Researcher: The target is adenine phosphoribosyltransferase from Lachancea.

Target sequence: MSMESLAQELRSALHQYPNFPSKGILFEDFLPIFRSPQLFGKMVQAFKQHFESKFRDTKIDYIVALEARGFLFAPAVALEIGAGFVPVRKHGKLPGECVHATYTKEYGEDVFDIQIESIPEGSNVVIMDDIIATGGSALAAGELVEKLGANILEFSFFMELDFLKGRERLQAPVFTLLTGQEHALQ

Starting binder: GEEAIAEASRQYFQAIPYILPDRDPQEFLAAPEEQVRKILKAGGATDEQIETILKLHRAARELAARQQ

Here is the predicted structure of the unmutated complex.
């Protein structure tokens, strides 16, 4: 199945919730994908096909993902491509010794952790999450991976808010499966 | 034009749940721009991203005012 066909089928499966969480909002929910083994399998297949095409001669050693929604699919992708899975979590949520990163420590609580022994130096890593908006959390995850001495091959997302240009902040190339979100409030 | 304002308002309501998941976008719409800027900065937005979001915020406020 072509990447374009996979992406279109997955986009059609998004559930739109008008007026959630409040009036005037159209929220796009990707959770219905996970309720269908066929759709979930196609989501994983789409990322696998992309990685096999782009990184034909390079092994991806680890998939690193951010909580919480990145955890819904990134381990399945890691398993399917034969990579390890490593979580990035908000500060204080991981046991053992961690390294930390923040993009606004003095302004908030956006401090992220990765376990110091999770990724050997020199490993090839892809960082995954469900959506890129401002790019702040992804940038912090990239900093964590760099502090461990690993190589970021790509940031890979399911969705993107293009108008925020968050991808321009990131330390490596960006792939988004469903680029250019449709507006359904017509 | 009015179509540009409506589009910008849609982008505002699309973005805020992902940028500020702990905030009600309608309640946040009423906040002064100085407060909006501080909250977005604390959430990790760049100055350029903050200006983009503030333009959307103004459009959303303008559309709401026209519909009264």
């Amino acid at each position: 199945m072509s990447m374009e066909s996979l992406a279109q089928e997955l986009r059609s499966a998004l559930h739109q919730y008008p007026n959630f969480p409040s009036k005037g909002i159209l929220f796009e929910d990707f959770l219905p994908i996970f309720r269908s083994p066929q759709l979930f399998g196609k989501m994983v297949q789409a990322f696998k096909q992309h990685f096999e095409s782009k990184f034909r001669d390079t092994k991806i050693d680890y998939i690193v993902a951010l909580e919480a929604r990145g955890f819904l699919f990134a381990p399945a992708v890691a398993l399917e491509i034969g990579a390890g899975f490593v979580p990035v979590r908000k500060h204080g949520k991981l046991p053992g010794e961690c390294v930390h990163a923040t993009y606004t420590k003095e302004y908030g609580e956006d401090v992220f952790d990765i376990q110091i022994e999770s990724i050997p130096e020199g490993s090839n890593v892809v960082i995954m999450d469900d959506i890129i908006a401002t790019g702040g959390s992804a940038l912090a995850a990239g900093e964590l991976v760099e502090k461990l001495g690993a190589n970021i091959l790509e940031f890979s997302f399911f969705m993107e808010l293009d108008f925020l240009k968050g991808r321009e902040r990131l330390q490596a190339p960006v792939f988004t499966l469903l680029t250019g979100q449709e507006h359904a409030l017509q | 034009g009015e179509e540009a304002i409506a589009e910008a308002s849609r982008q505002y309501f699309q973005a805020i749940p992902y940028i500020l998941p702990d905030r009600d976008p309608q309640e946040f719409l009423a906040a002064p721009e100085e407060q909006v800027r501080k909250i977005l900065k604390a959430g990790g937005a760049t100055d350029e991203q903050i200006e983009t979001i503030l333009k959307l915020h103004r459009a959303a406020r303008e559309l709401a005012a026209r519909q009264q």

Modeller: All structures and binding effects here come from computed models of the complex, not from measurements.

Researcher: The first mutant is A45->P, in a binder loop where alanine only grazes the target's T134 and R169. Could it weaken the interaction?

Modeller: Unlikely; it is predicted to strengthen it, so the change is kept. Proline rests against T134. Elsewhere, the binder's Y18 reaches the target's A133, while binder L20 meets target E106 and binder R23 forms a salt bridge with it. Proline restricts the backbone, so it may hold the loop in a shape that seats the whole binder better.

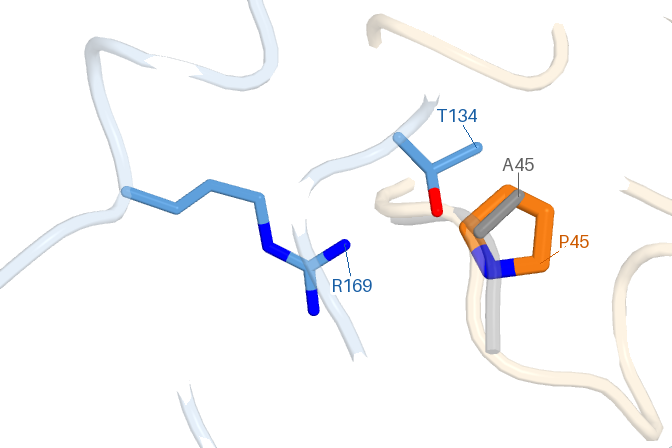
A45->P beside the target's T134 and R169, with the old side chain gray, the new one orange and target residues blue. Each close-up shows one of several predicted models, with close polar atoms joined by dashes; some don't hold up in repeat predictions, and the text doesn't count them.

Researcher: G43, in the binder's third helix, brushes the target's T104, K105 and E106. Does G43->A leave binding unchanged?

Modeller: Yes, it is predicted to be about the same, and glycine stays. Alanine only skims K105, and binder L20 loses its contact with E106. The added methyl seems to fit without burying much surface.

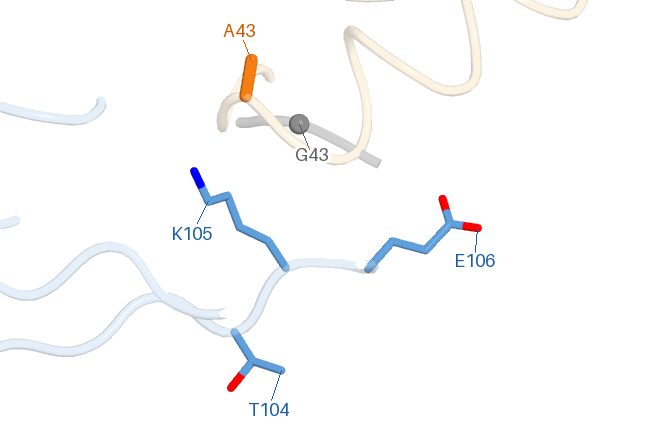
G43->A with the target's T104, K105 and E106.

Researcher: T52, in the binder's fourth helix, makes faint contact with the target's F163 and L164. True or false: with T52->R, the binder binds less well than the best design so far.

Modeller: True, it is expected to bind less well, so threonine remains. Arginine lies against the target's L164 and K165, but a backbone hydrogen bond between binder G44 and target T104 disappears. A long, positive side chain beside a lysine may be unfavorable enough to shift the binder.

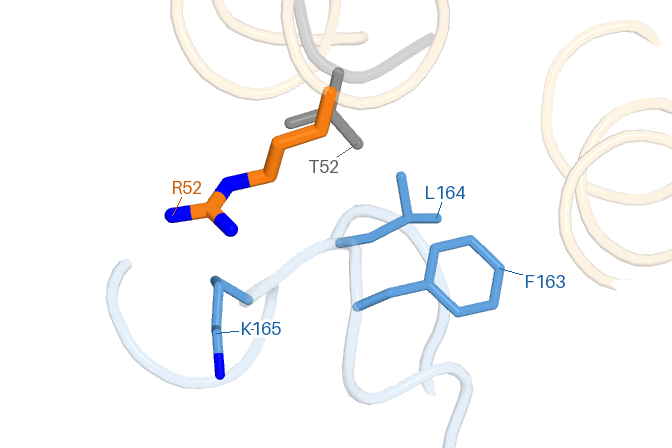
T52->R with the target's F163, L164 and K165.

Researcher: This mutant combines L20->F, Q26->M, A42->I and Q67->K. Binder loop residue L20 rests on the target's E106. In the binder's helices, Q26 grazes target S22, A42 grazes T104 and K105, and Q67 grazes K23. Is it a stronger binder, a weaker one, or no different?

Modeller: Far weaker in the prediction, and all four changes are dropped. The model cannot place the binder reliably, so there are no new contacts to interpret. Extra bulk at 20 or 42 might crowd the target loop around E106, but no single change can be blamed.

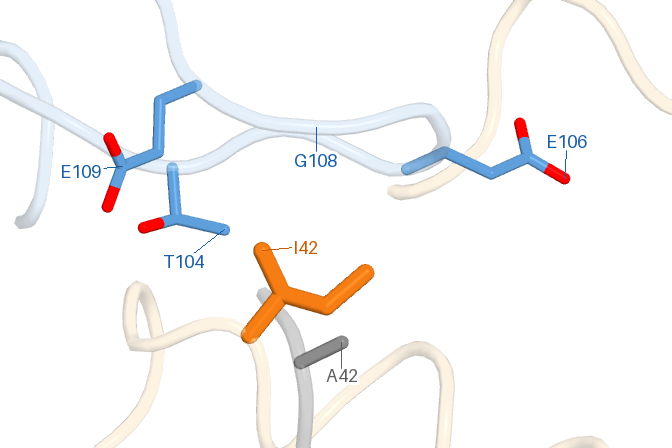
A42->I with the target's T104, E106, G108 and E109.

Researcher: L56, in the binder's fourth helix, leans on the target's F163. Could L56->N weaken the interaction?

Modeller: Unlikely; it is computed to stay similar, and leucine is retained. Asparagine hardly reaches F163. Leucine against an aromatic ring looks like a useful hydrophobic contact, yet this one apparently contributes little.

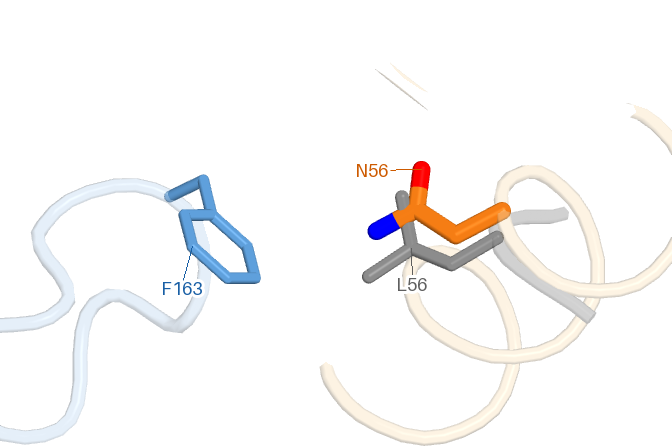
L56->N with the target's F163.

Researcher: Now take E7->L, Q11->R and Q14->R in the binder's first helix, together with G43->A. E7 brushes the target's H183, Q11 sits against F163, Q14 against L161, and G43 skims T104 through E106. Do these changes leave binding unchanged?

Modeller: No, predicted binding goes up, and all four are carried forward. R11 keeps the F163 contact and adds a salt bridge to the target's E182. R14 keeps L161 and pairs with the target's E28 and E182. L7 and A43 touch the target only lightly, and binder L20 and I39 lose contact with E106. Arginine plausibly suits this patch because its carbon chain covers hydrophobic surface while its tip reaches a glutamate. Still, the gain belongs to the group, and G43->A made little difference alone.

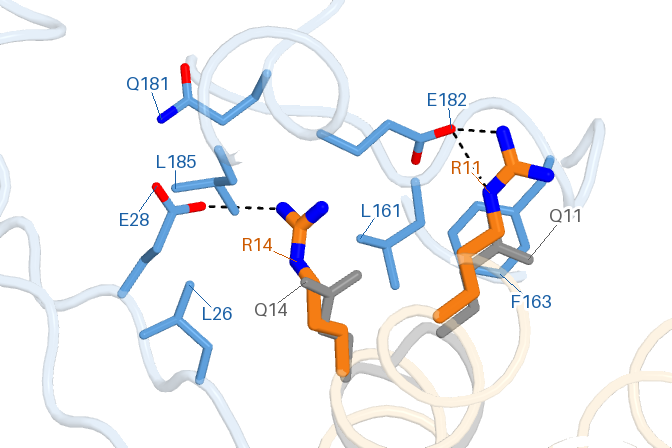
Q14->R and Q11->R with the target's L26, E28, L161, F163, Q181, E182 and L185.

Researcher: A15, on that same binder helix, sits against the target's F163. True or false: with A15->R, the binder no longer binds as well as the best design so far.

Modeller: True, and the predicted loss is large, so alanine stays. No dependable arrangement of the complex emerges. The likely reason is space: where a methyl group already meets F163, a long, charged side chain may push the helix off the target.

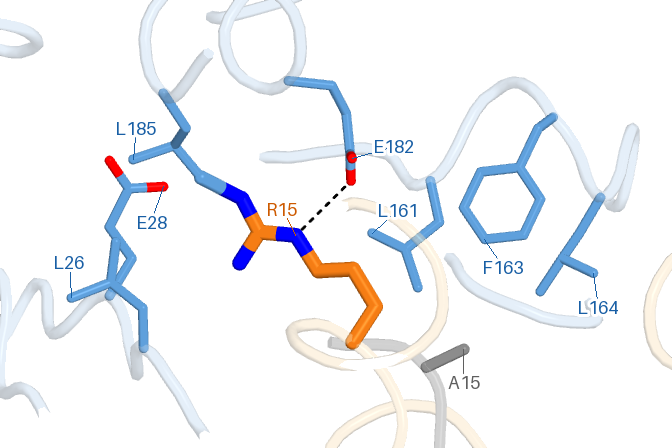
A15->R with the target's L26, E28, L161, F163, L164, E182 and L185.

Researcher: In the best design so far, binder loop residue L20 has no lasting contact with the target. Where does L20->H belong: stronger, weaker or no change?

Modeller: It is modelled as a weaker binder and is set aside. Histidine lies against the target's E106 and hydrogen bonds to it, and binder Q26 bonds to the backbone of target K23. However, binder E48 now sits near the target's E168, bringing negative charges together. That repulsion, or the cost of taking water away from histidine, may outweigh the new bonds.

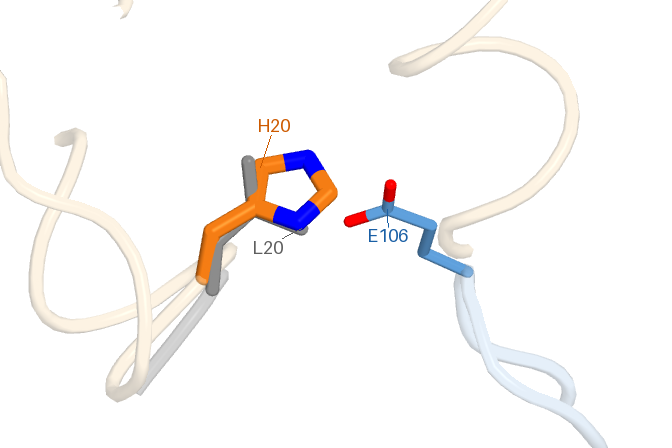
L20->H with the target's E106.

Researcher: Q35, in the binder's third helix, makes no consistent contact with the target. Could Q35->E weaken the interaction?

Modeller: Unlikely; the prediction is stronger binding, and this becomes the best design so far. Glutamate also stays clear of the target, but binder L20 and A43 now rest against target E106, and binder D22 against Y107. The effect is presumably indirect, perhaps through the way the third helix and the neighboring loop settle. The contacts don't show how.

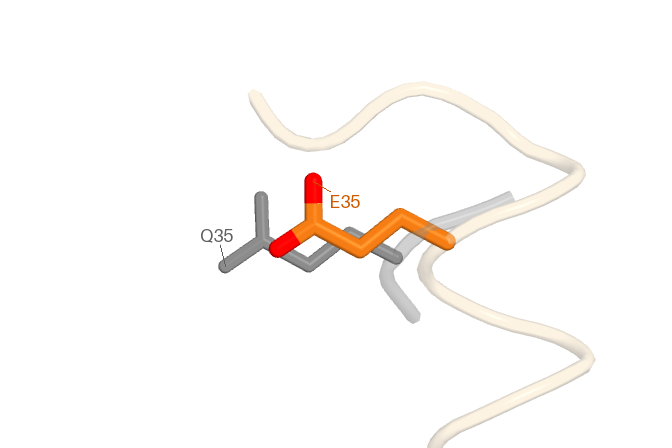
Q35->E, with no target residue near enough to be drawn.

Researcher: Binder L56 still leans on the target's F163. On this newer background, does L56->N leave binding unchanged?

Modeller: Yes, it is essentially unchanged in the model, and leucine again stays. Asparagine keeps only a slight touch on F163, while binder L7 gains contact with target E182 and binder P17 with I25. The same result on two backgrounds suggests that position 56 is not a major anchor.

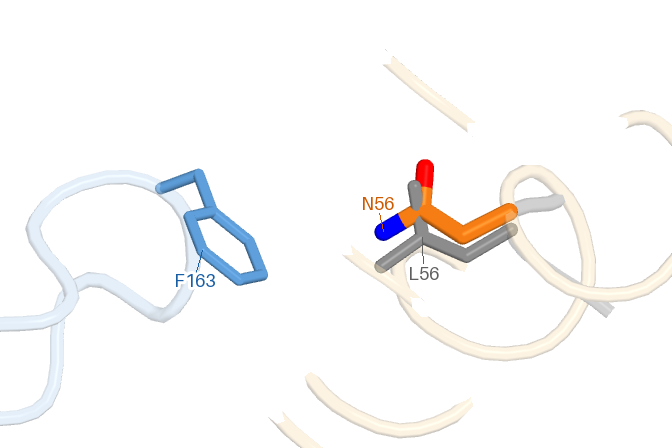
L56->N with the target's F163.

Researcher: Binder R14 forms a salt bridge with the target's E28 and lies along L161. True or false: with R14->Q, which restores the starting residue, the binder binds less well.

Modeller: False; it is predicted to bind about as well, and arginine is retained. Glutamine keeps the L161 contact without the salt bridge, while binder F13 loses contact with target G24 and binder P25 with I25. So the charge at 14 looks dispensable here, and is doubtful as the explanation for the earlier group's gain. A salt bridge may barely repay the cost of removing water from its charges.

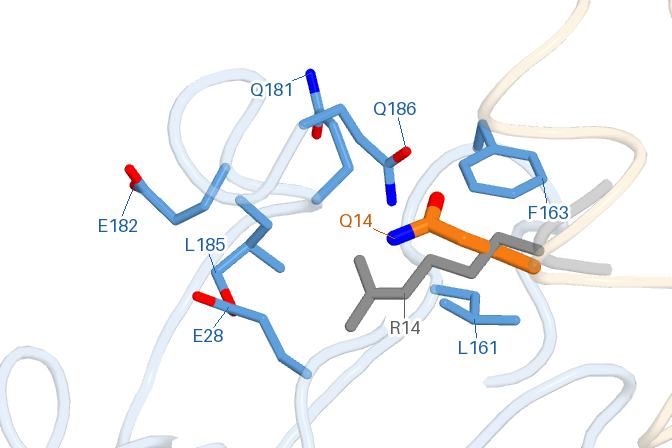
R14->Q with the target's E28, L161, F163, Q181, E182, L185 and Q186.

Researcher: R23, in the binder loop after the first helix, lies against the target's E106 and forms a salt bridge with it. Would you sort R23->N as stronger, weaker or no change?

Modeller: Weaker, by the prediction, so arginine stays. Asparagine makes no persistent contact with the target. Binder Y18 also loses target L161, and binder D22 loses Y107. A close approach between binder E48 and target E168 goes too, evidently without compensating. Asparagine is short and neutral, so it probably cannot replace arginine's hold on E106.

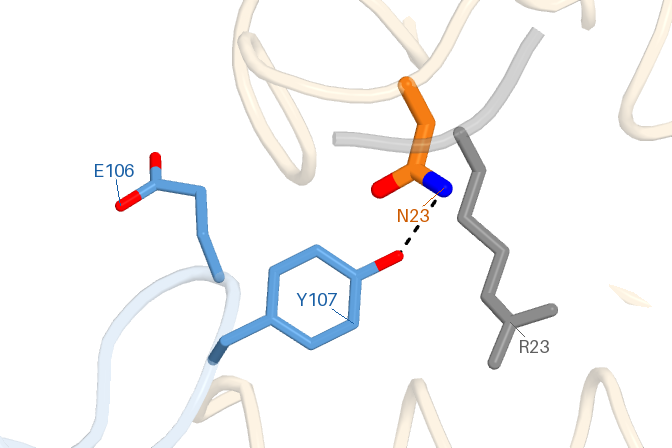
R23->N with the target's E106 and Y107.

Researcher: F13, in the binder's first helix, covers the target's G24 and I25. Could F13->L weaken the interaction?

Modeller: Yes, the model suggests it does, and phenylalanine is kept. Leucine touches the same residues, binder R11 gains a hydrogen bond to target H183, and binder D22 loses Y107. These contacts don't clearly explain the drop. Perhaps a broad, flat ring covers this glycine-containing loop better than a smaller, branched side chain.

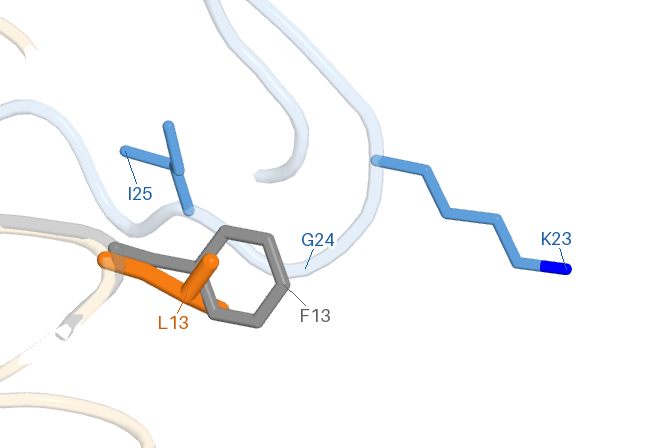
F13->L with the target's K23, G24 and I25.

Researcher: P17, a turn further along that binder helix, just brushes the target's I25. Does P17->F leave binding unchanged?

Modeller: No, computed binding goes up, and the change is kept. Phenylalanine nestles against the target's P21, I25 and F27. Binder L7 gains contact with target E182, while binder D22 loses Y107. The ring probably buries a hydrophobic patch that proline left largely uncovered. Replacing proline also restores a backbone NH, which may steady the helix.

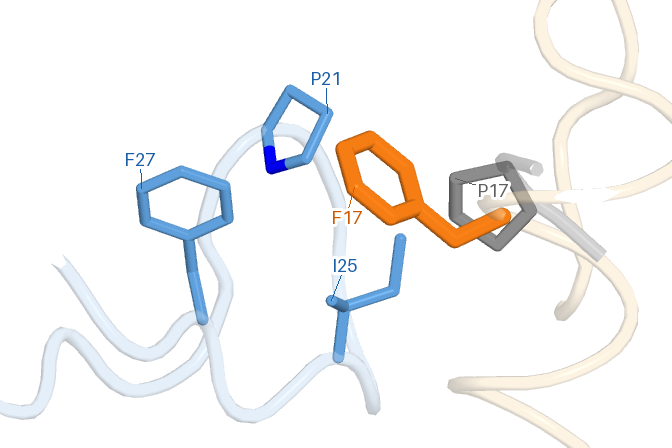
P17->F with the target's P21, I25 and F27.

Researcher: Binder loop residue T46 rests against the target's R169. True or false: with T46->V, the binder falls behind the best design so far.

Modeller: False; it is expected to bind about as well, and threonine remains. Valine rests against R169 too. The two side chains have nearly the same shape, so this contact seems to need no hydroxyl.

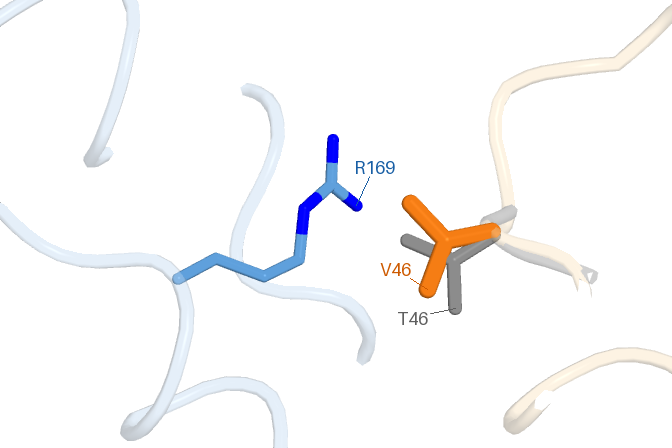
T46->V with the target's R169.

Researcher: Binder R23 still lies against the target's E106 and pairs with its charge. Is R23->Y stronger, weaker or no change?

Modeller: It is predicted to be weaker and is not kept. Tyrosine finds no stable contact with the target. Binder A42 now meets E106 and makes a backbone hydrogen bond with it, but binder L20 and A43 lose their contacts there. Since both a small and a large neutral residue fall short, arginine's positive charge and flexible reach probably matter.

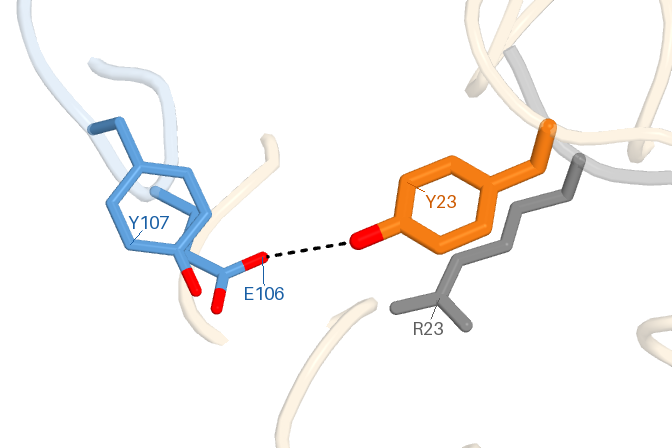
R23->Y with the target's E106 and Y107.

Researcher: Which design is best overall?

Modeller: The one carrying E7->L, Q11->R, Q14->R, P17->F, Q35->E, G43->A and A45->P. It is predicted to bind far better than the starting binder, with a confidently modelled interface.

Final sequence: GEEAIALASRRYFRAIFYILPDRDPQEFLAAPEEEVRKILKAAGPTDEQIETILKLHRAARELAARQQ

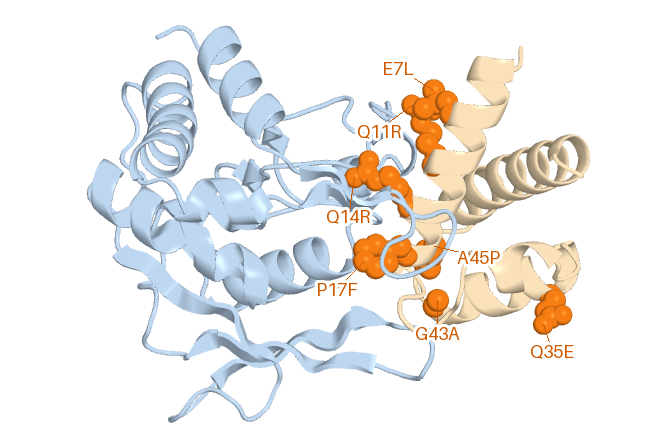
The whole final complex, with the target pale blue, the binder pale orange and side chains that differ from the start as orange spheres.

Researcher: What does this target want from a binder?

Modeller: The predictions favor aromatic rings at binder positions 13 and 17, covering the target's P21, G24, I25 and F27. They also favor small alanine at 15 against target F163, arginine at 23 for target E106, and proline at 45 against target T134. Glutamate at 35 seems to help indirectly, and arginine at 11, facing target E182, is supported only as part of a group.

Binder Y18, I19 and I53 provide further nonpolar contact around the target's I131, T134 and L164, and binder Q49 hydrogen bonds to target R169 and the backbone of T134 and L164, though none of these is varied here. Binder positions 14, 43, 46 and 56 tolerate the alternatives tried.

The predictions argue against arginine at binder positions 15 or 52, histidine at 20, leucine at 13 and neutral residues at 23. A new hydrogen bond or salt bridge does not by itself mean better predicted binding.